The binder covers a surface made mostly of loops on THO complex subunit 6 (THO6) from Arabidopsis thaliana. One stretch, rich in proline and glycine, carries a tryptophan, while nearby loops present acidic side chains.

Target sequence: MYGDATNWNEDEYRESILKEREIETRTVFRTAWAPPARISNPDAFVVASSDGTLAFHSLNSLVSQSASFGYSKGQDVMVAEPERVVRAHEGPAYDVKFYGEDEDALLLSCGDDGRVRGWKWREFAESDVSLHLKENHLKPLLELINPQHKGPWGALSPMPEINAMSVDPQSGSVFTAAGDSCAYCWDVESGKIKMTFKGHSDYLHTVVSRSSASQILTGSEDGTARIWDCKTGKCVKVIGSQDKKSRLRVSSMALDGSESWLVCGQGKNLALWNLPASECVQTIPIPAHVQDVMFDEKQILTVGAEPLLRRFDLNGALLSQIHCAPCSVFSISLHPAGVVAVGGYGGIVDVISQFGSHLCTFRSSSL

Starting nanobody: DVQLVESGGGLVQAGGSLRLSCAASGFTFSRYAMYWGRQAPGKGREWVSSISYSGSRTYYASSVKGRFTISRDNAKNTLYLQMNNLKPEDTALYYCARWLSGDYEFDYWGQGTQVTVSS

In silico complex, binder last:
């Protein structure tokens, strides 16, 4: 009697404690609102995490789970069951994007294993939960694999990680920002590299497509942002300094809808550029390191190594500041209806209404 | 400035073991793949092992596979090479290195630590 109960309970208890710690030590690196993200009722989004998973969540399901959530000892944030989860990568998943706009879109992910993987969103989202095998055996439709380089003295390198993606809706090209200091343009249908953008002296954090000019922009640990011609692969502009004394990584970038305004998160600053004028017109100091930026019309949203979502106008005036549940935030995703999802440390996602109220706060359960 | 400092070398009998360490500073260690190389007297440089940023993927030269284990501790900014079942032909100056792919040479490497295996 003593040995059986003690041994059985201890093993299961240890596994449950280890599972809880794994969930709480995760980081959400990216959230993305799923198509069709109708303007009146945002419902679905995807969470990419440091455990290599992509988790689909429904806002309605989260609200329902939140209504029945009872606080348990040691839990101050709801652990929510996703509608679907897949293991997309070995190591962290760093970014998600949708290729296409409707139910025929591909869900793309990239990660530490140097791969882009893609699923048909309809198949990912519409699986019957009672058909467990479909959920666990949903194979990617698409796989893009970074080049593995021959190194000095015959070295085999690890495949370079992919830190970010951008999809150009006009050309249908996918661009990746890689750990080998290069960006790549991919032909999604063939899975082959169409163009290599080489010139940075350190790994890339971010890539943004500028469709109107057939350009991409890259941000690097080397302290520069670069603008590239997609037709030639040549760098046409270097923004910032590679001088070690003033070198601050460019962690995130965004273009406004006109593609004339660029915001760069660089260290503890937002640098606002007018691209036609080729001038930095504003620098906004931020108390913590910037980790993501985006435009909402002519306003700038930013998150960083602090539990705050900040909003600025183009003149640098602080318009709002909302407390976020993650103590360090890596991702902003804005639905056209004004609902914002943020994600970060602790595996926490916070969903904020257009009016600044918190709709739900949760951690995704893992596989 | 980037610095890589190797340690743990020495004299050991054939069949013995050593553990090399490489202390890294001046860069965000956890964001870079790391490498071990060696140079035996009168010979060219030779790649030994590579490890990914997280430590989840490891690669070995055929001459050391099964005997050497590369690892890293990202919290301590330290790279390791556990060398077991050492042979006299493993005698070399061992270097840790950082490399961004596409370059002709490693970006940075240390001064090395000598390993001498007696028969």
């Amino acid at each position: 009697m003593y040995g059986d109960a003690t041994n059985w309970n201890e093993d299961e208890y240890r596994e449950s404690i280890l599972k809880e710690r794994e969930i709480e030590t995760r980081t959400v690196f990216r959230t993305a609102w799923a198509p069709p993200a109708r303007i009146s009722n945002p419902d679905a989004f995807v969470v990419a995490s440091s455990d290599g998973t992509l988790a689909f969540h429904s806002l309605n399901s989260l609200v329902s789970q939140s209504a029945s959530f009872g606080y348990s000892k040691g839990q101050d944030v709801m652990v929510a069951e996703p509608e679907r989860v897949v293991r997309a990568h070995e190591g962290p998943a760093y970014d998600v994007k949708f290729y296409g706009e409707d139910e025929d879109a591909l869900l793309l992910s990239c990660g530490d294993d140097g791969r882009v993987r893609g699923w048909k969103w309809r198949e990912f989202a519409e699986s019957d939960v009672s058909l467990h095998l479909k959920e666990n055996h949903l194979k990617p439709l698409l796989e893009l694999i970074n080049p593995q380089h021959k190194g000095p003295w015959g070295a085999l390198s690890p495949m370079p990680e992919i830190n970010a993606m951008s999809v150009d809706p006009q050309s249908g090209s996918v661009f990746t920002a890689a750990g080998d200091s290069c960006a790549y343009c991919w032909d999604v249908e063939s899975g082959k590299i169409k163009m290599t953008f080489k010139g940075h002296s350190d790994y890339l954090h971010t890539v943004v497509s500028r469709s109107s000019a057939s350009q991409i922009l890259t941000g690097s640990e080397d302290g520069t942002a670069r603008i590239w011609d997609c037709k030639t692969g040549k760098c046409v502009k270097v923004i910032g300094s590679q001088d070690k004394k003033s070198r601050l990584r460019v962690s995130s970038m965004a273009l406004d809808g006109s593609e004339s305004w660029l915001v760069c998160g660089q260290g503890k600053n937002l640098a606002l550029w007018n691209l036609p004028a080729s001038e930095c017109v504003q620098t906004i100091p931020i108390p913590a390191h910037v980790q993501d930026v985006m435009f909402d019309e002519k306003q700038i949203l930013t998150v960083g190594a602090e539990p705050l979502l900040r909003r600025f106008d183009l003149n640098g005036a602080l318009l709002s500041q909302i407390h976020c549940a993650p103590c360090s935030v890596f991702s902003i995703s804005l639905h056209p209806a004004g609902v914002v999802a943020v994600g970060g440390y602790g595996g926490i996602v916070d969903v904020i209404s257009q009016f600044g109220s918190h709709l739900c706060t949760f951690r995704s359960s893992s596989l | 400035d980037v610095q890589l400092v190797e340690s743990g070398g020495g004299l050991v009998q054939a069949g013995g073991s050593l553990r090399l360490s490489c202390a890294a500073s001046g860069f965000t260690f956890s964001r870079y793949a790391m490498y071990w190389g060696r140079q035996a007297p009168g010979k060219g440089r030779e790649w030994v092992s590579s490890i990914s940023y997280s430590g989840s993927r490891t690669y070995y030269a055929s001459s050391v596979k099964g005997r050497f284990t590369i690892s890293r501790d990202n919290a301590k900014n330290t790279l390791y090479l556990q060398m077991n079942n050492l042979k006299p032909e493993d005698t070399a100056l061992y270097y840790c290195a950082r490399w961004l792919s596409g370059d002709y040479e490693f970006d940075y490497w240390g001064q090395g630590t000598q390993v001498t295996v007696s028969s």

All structures and binding outcomes here are computed, not measured. Numbering runs sequentially along each chain rather than following an antibody scheme. Residues belong to the nanobody unless identified as the target's.

## Mutant 1

Q: What does S50G/S52T do in CDR2?

A: Predicted binding is essentially unchanged, and the starting design remains the incumbent, the best so far. G50 loses serine's hydrogen bond to the target's L156 backbone, and T52 only grazes target P158, where S52 rested. The pose shifts and Y35 bonds to that same backbone, which may compensate.

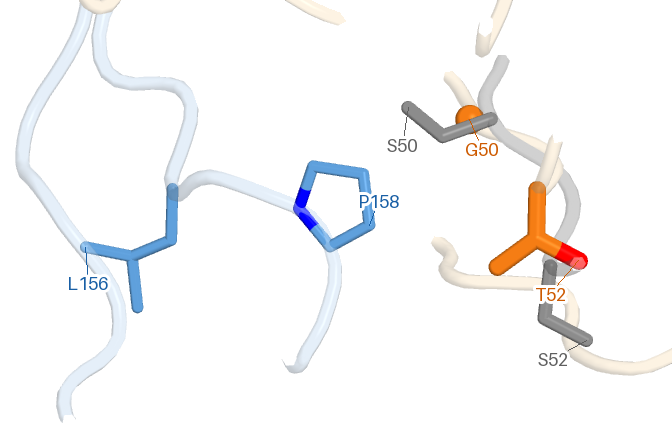
S50G/S52T near target L156 and P158, with old side chains gray, new ones orange and target residues blue. The close-ups each come from a single predicted structure, whose polar contacts are dashed; the text follows the consensus of the predictions, so the two can differ.

## Mutant 2

Q: How does S50G/R98K/L100R, spanning CDR2 and CDR3, compare?

A: It slightly reduces predicted binding and is dropped. Y35 again replaces S50 in bonding to target L156, position 98 makes no lasting contact either way, and R100 loses leucine's contact with target D202. The shifted pose brings R31 to the target's acidic E221 but also near its R249, a possible repulsion.

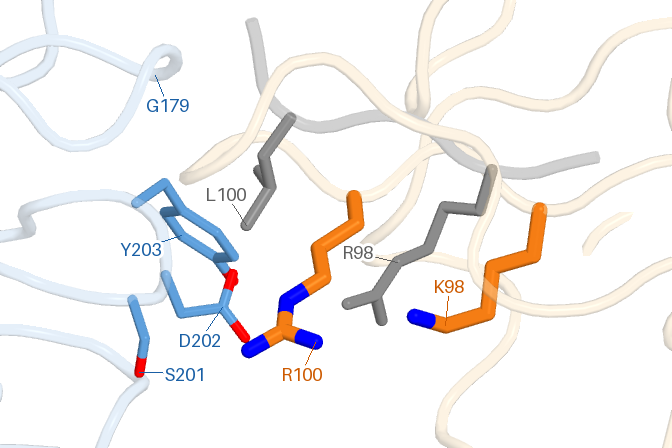
R98K/L100R with target G179, S201, D202 and Y203.

## Mutant 3

Q: And L100K alone?

A: The incumbent stays, with predicted binding about level. Despite its charge, K100 forms no steady pairing with target D202, which leucine touched. Y32 also leaves target D202 and Y203, perhaps offset by Y59 bonding to the target's M159 backbone and Y104 meeting its H149.

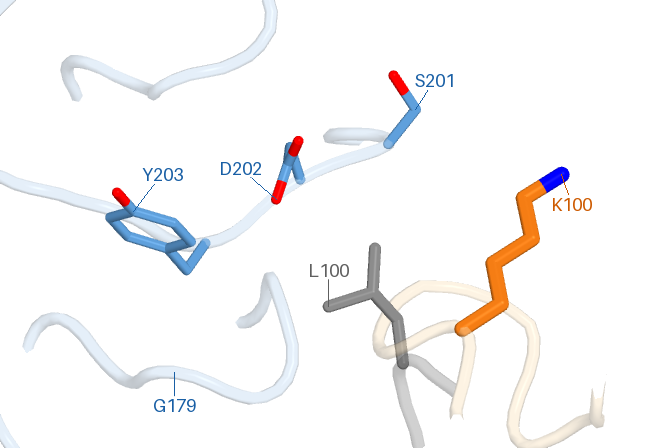
L100K with target S201, D202 and Y203.

## Mutant 4

Q: What follows from S50G/S62D/L100S/S101K, across CDR2, the framework and CDR3?

A: Predicted binding improves, and all four edits enter the new incumbent. Position 101 trades a hydrogen bond with target H149 for a salt bridge with target D202, while G50, D62 and S100 hold no stable contacts. As the pose moves, R31 pairs with target E221, and Y35 and W47 bond to the target backbone at L156 and G154. Charge pairing plausibly helps, but no edit can be credited separately.

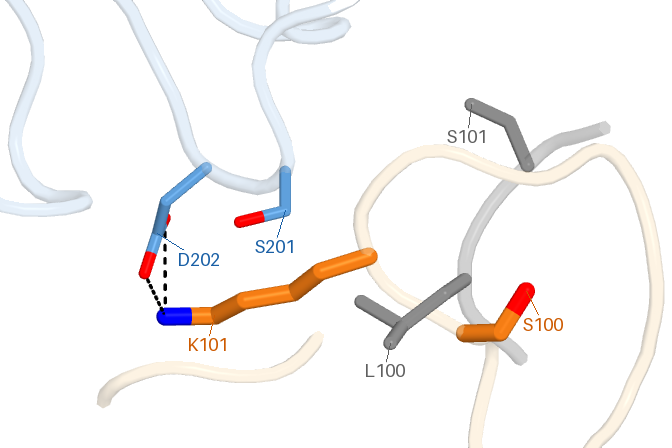
L100S/S101K by target S201 and D202, with the old binder laid onto the new pose.

## Mutant 5

Q: In CDR1, what is the effect of A33H?

A: Predicted binding is reduced, so alanine stays. Both side chains lie against target P158, but W99 now loses target P152 and P158. That loss may outweigh new contacts near the target's N-terminus.

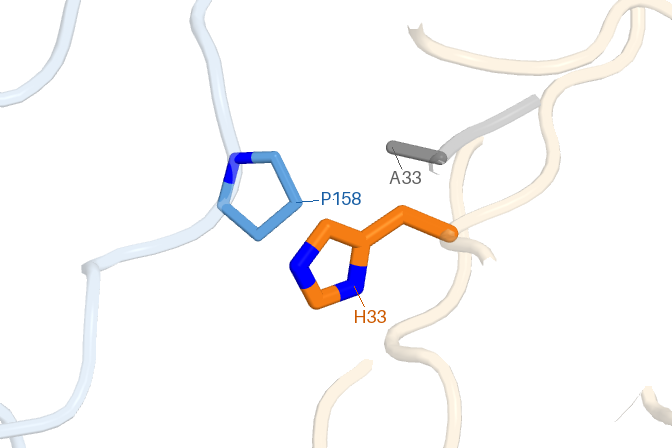
A33H beside target P158.

## Mutant 6

Q: What about A33Y at the same spot?

A: This leaves predicted binding much the same and is not kept. Tyrosine also rests on target P158, so bulk alone cannot explain the histidine result. New bonds from S30 and R31 to target D11 may balance lost packing around target W153 and P158.

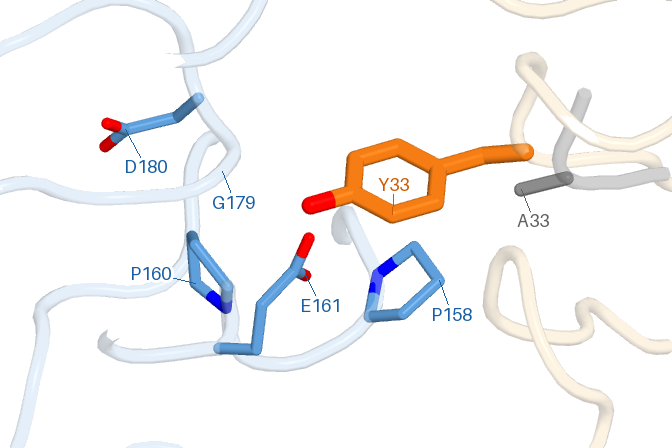
A33Y among target P158, P160, E161 and D180.

## Mutant 7

Q: Where does S54K/S100K/K101Y, in CDR2 and CDR3, take the design?

A: To reduced predicted binding, so the incumbent holds. Neither new lysine finds a steady partner, though S54 had brushed target D112. Y101 leans on target D180 and gives up the salt bridge to target D202, a possible cost in this setting.

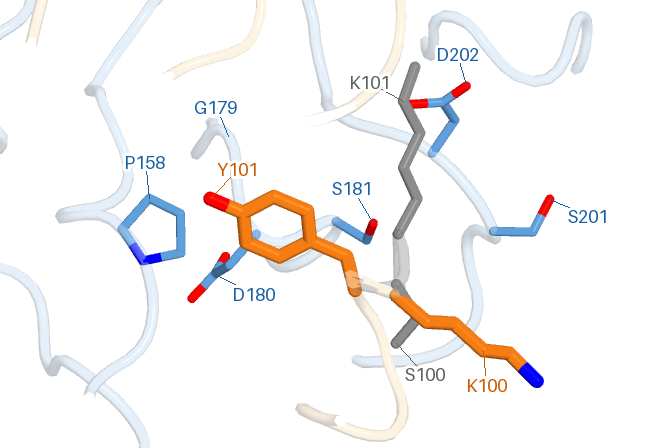
S100K/K101Y with target D180, S201 and D202.

## Mutant 8

Q: How do two histidines, A33H/S100H, fare?

A: Predicted binding falls, and the pair is discarded. H33 keeps alanine's contact with target P158, the previously unengaged position 100 skims target S201, and K101 loses its bridge to target D202. Since A33H alone is also unfavorable, S100H need not be to blame.

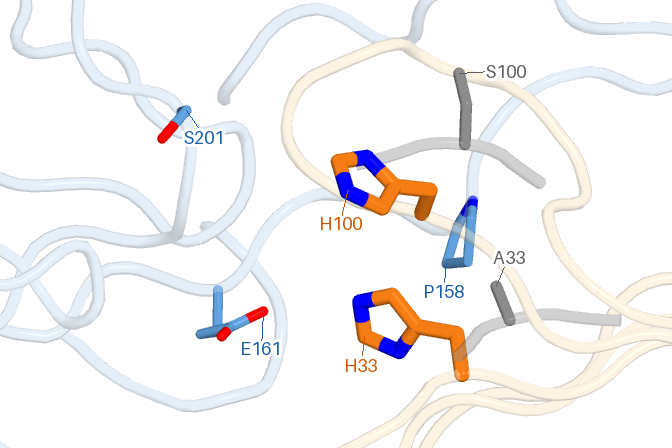
A33H/S100H with target P158, E161 and S201.

## Mutant 9

Q: What happens when R31K/A33H/S52K/K101R alters all three CDRs?

A: A slight improvement in predicted binding makes this the incumbent. Where S52 had no steady partner, K52 bridges to the target's acidic D112 and E161. R101 retains the bridge to target D202 and lies against target Y203, K31 loses target E221, and H33 stays on target P158. K52 may offset the histidine's cost, though its effect is not isolated.

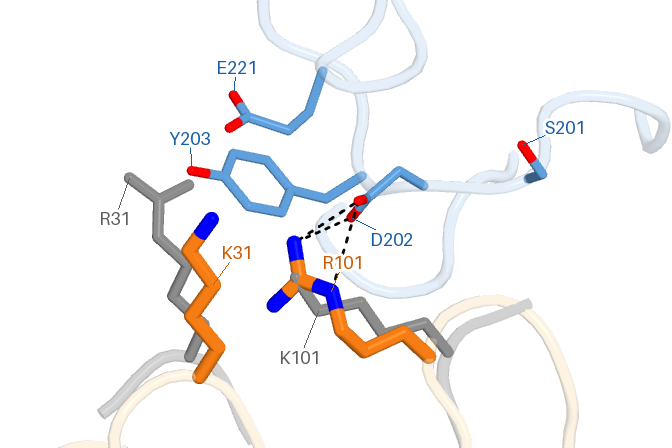
R31K/K101R near target D202, Y203 and E221.

## Mutant 10

Q: What comes of K31R/R101H/F106Y, in CDR1 and CDR3?

A: Predicted binding is greatly reduced, and nothing carries forward. R31 gains salt bridges to target D202 and E221, while H101 replaces arginine's bridge to target D202 with a hydrogen bond. Y106 touches target P152 and W153 as phenylalanine did. Its hydroxyl might suit that nonpolar patch poorly, but the contacts do not explain so large a drop.

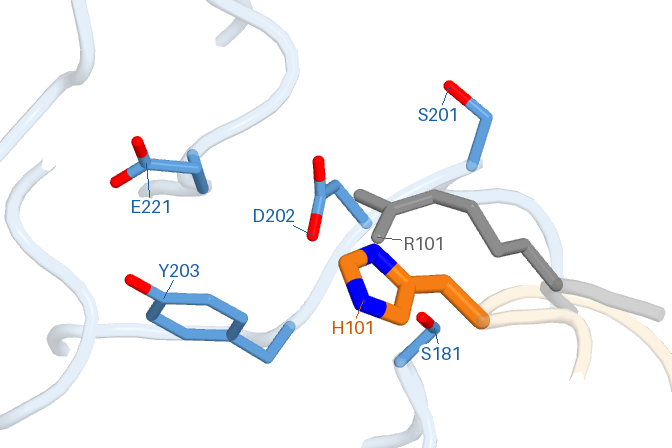
R101H with target S181, D202, Y203 and E221.

## Mutant 11

Q: How does the design respond to Y53S/E105L/F106M, in CDR2 and CDR3?

A: With a large reduction in predicted binding, leaving the incumbent in place. Positions 53 and 105 lose faint contacts with target E161 and P152, respectively. M106 still meets target P152 and W153, but the pose shifts and Y35 loses target A155, L156 and P158. The removed aromatic rings may have helped seat the binder.

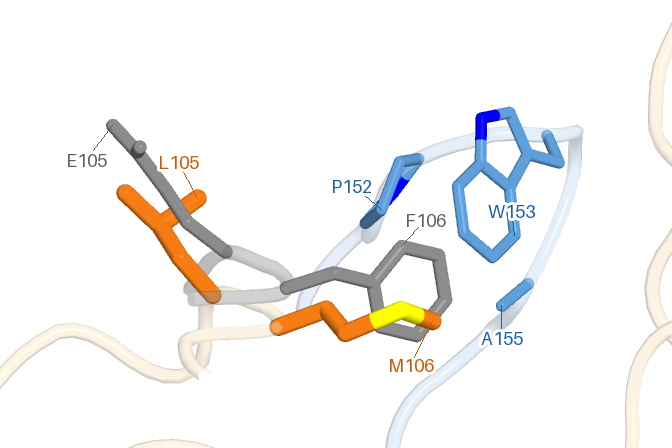
E105L/F106M near target P152, W153 and A155.

## Mutant 12

Q: What does K31R/R101H/D103Y give?

A: Reduced predicted binding, so it is set aside. R31 gains a bridge to target E221, H101 again offers target D202 a hydrogen bond instead of a salt bridge, and Y103 in CDR3 loses aspartate's glancing contact with target K198. The edits shared with mutant 10 fall under suspicion, but neither is tested alone.

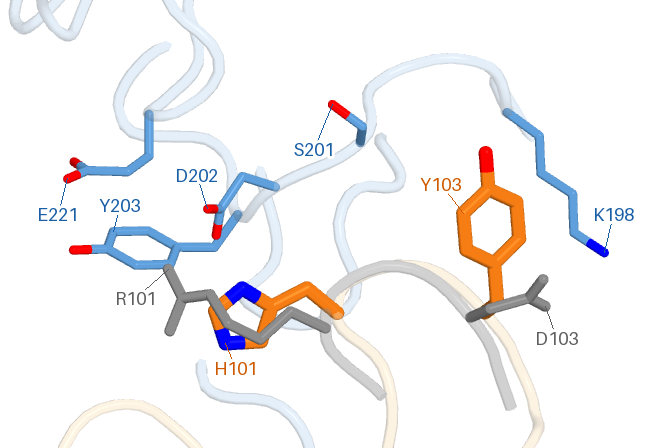
R101H/D103Y with target K198, D202 and Y203.

## Mutant 13

Q: What results from S30D/S54R/R57H/E105T, spread over the three CDRs?

A: Predicted binding is improved, and this mutant becomes the incumbent. Unlike serine, R54 reaches target P92 and Y94, hydrogen bonding to the latter. H57 exchanges a salt bridge with target D112 for a hydrogen bond and settles against target E90 and D113. T105 sits more firmly on target P152, while position 30 remains free. A closer CDR2 fit is a plausible cause, as Y53 and S56 also gain hydrogen bonds.

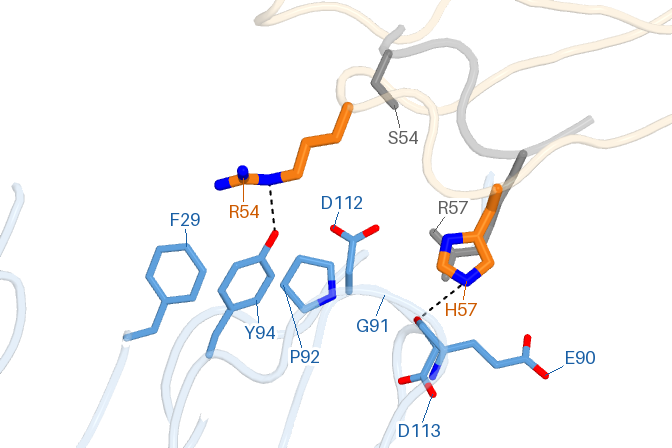
S54R/R57H among target E90, P92, Y94, D112 and D113.

## Mutant 14

Q: What does R101I do in CDR3?

A: Predicted binding is about unchanged, and arginine is retained. In this incumbent, R101 bridges to target E161, bonds with target G179 and S181, and touches target Y203. Isoleucine instead nestles against target D180, D202 and Y203, suggesting that packing can substitute for charge here.

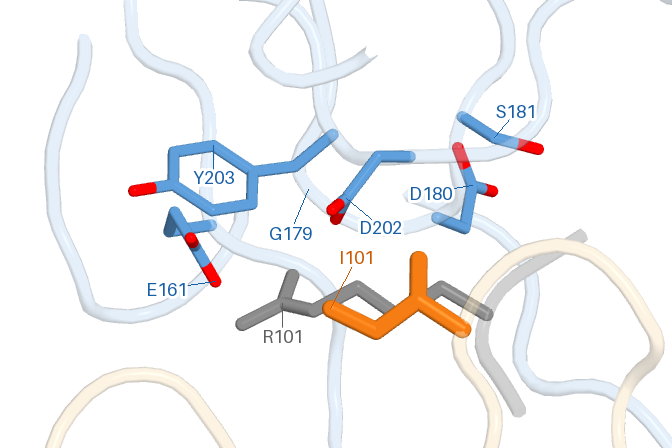
R101I with target E161, D180, D202 and Y203.

## The overall best

Mutant 13, carrying the edits of mutants 4 and 9, comes out best. Its predicted binding is greatly improved over the start, with moderate confidence in the modelled interface.

Final sequence: DVQLVESGGGLVQAGGSLRLSCAASGFTFDKYHMYWGRQAPGKGREWVSGIKYRGSHTYYADSVKGRFTISRDNAKNTLYLQMNNLKPEDTALYYCARWSRGDYTFDYWGQGTQVTVSS

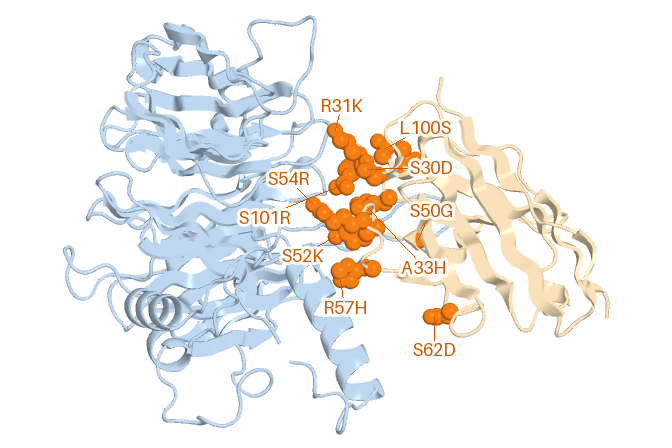
The final complex, with the target pale blue, the binder pale orange and side chains that differ from the start as orange spheres.

## What this target wants

The predictions favor aromatic side chains around the target loop from G151 to M159. Y35, W47, Y59, W99, F106 and W109 cover it, with rings suited to its prolines and tryptophan, and the first three also hydrogen bond to its backbone.

In CDR2, they favor basic and hydrogen-bonding side chains: K52 between target D112 and E161, R54 at target P92 and Y94, and H57 by target E90 and D112. Each arrives with other edits, so its individual worth is inferred. Position 101 accommodates lysine, arginine or isoleucine in the backgrounds tried.

The predictions discourage A33H alone, and the combinations that replace F106 or put histidine or tyrosine at 101. Lysine or arginine at 100 finds no steady partner and shows no benefit, so added positive charge appears useful only where it reaches the target.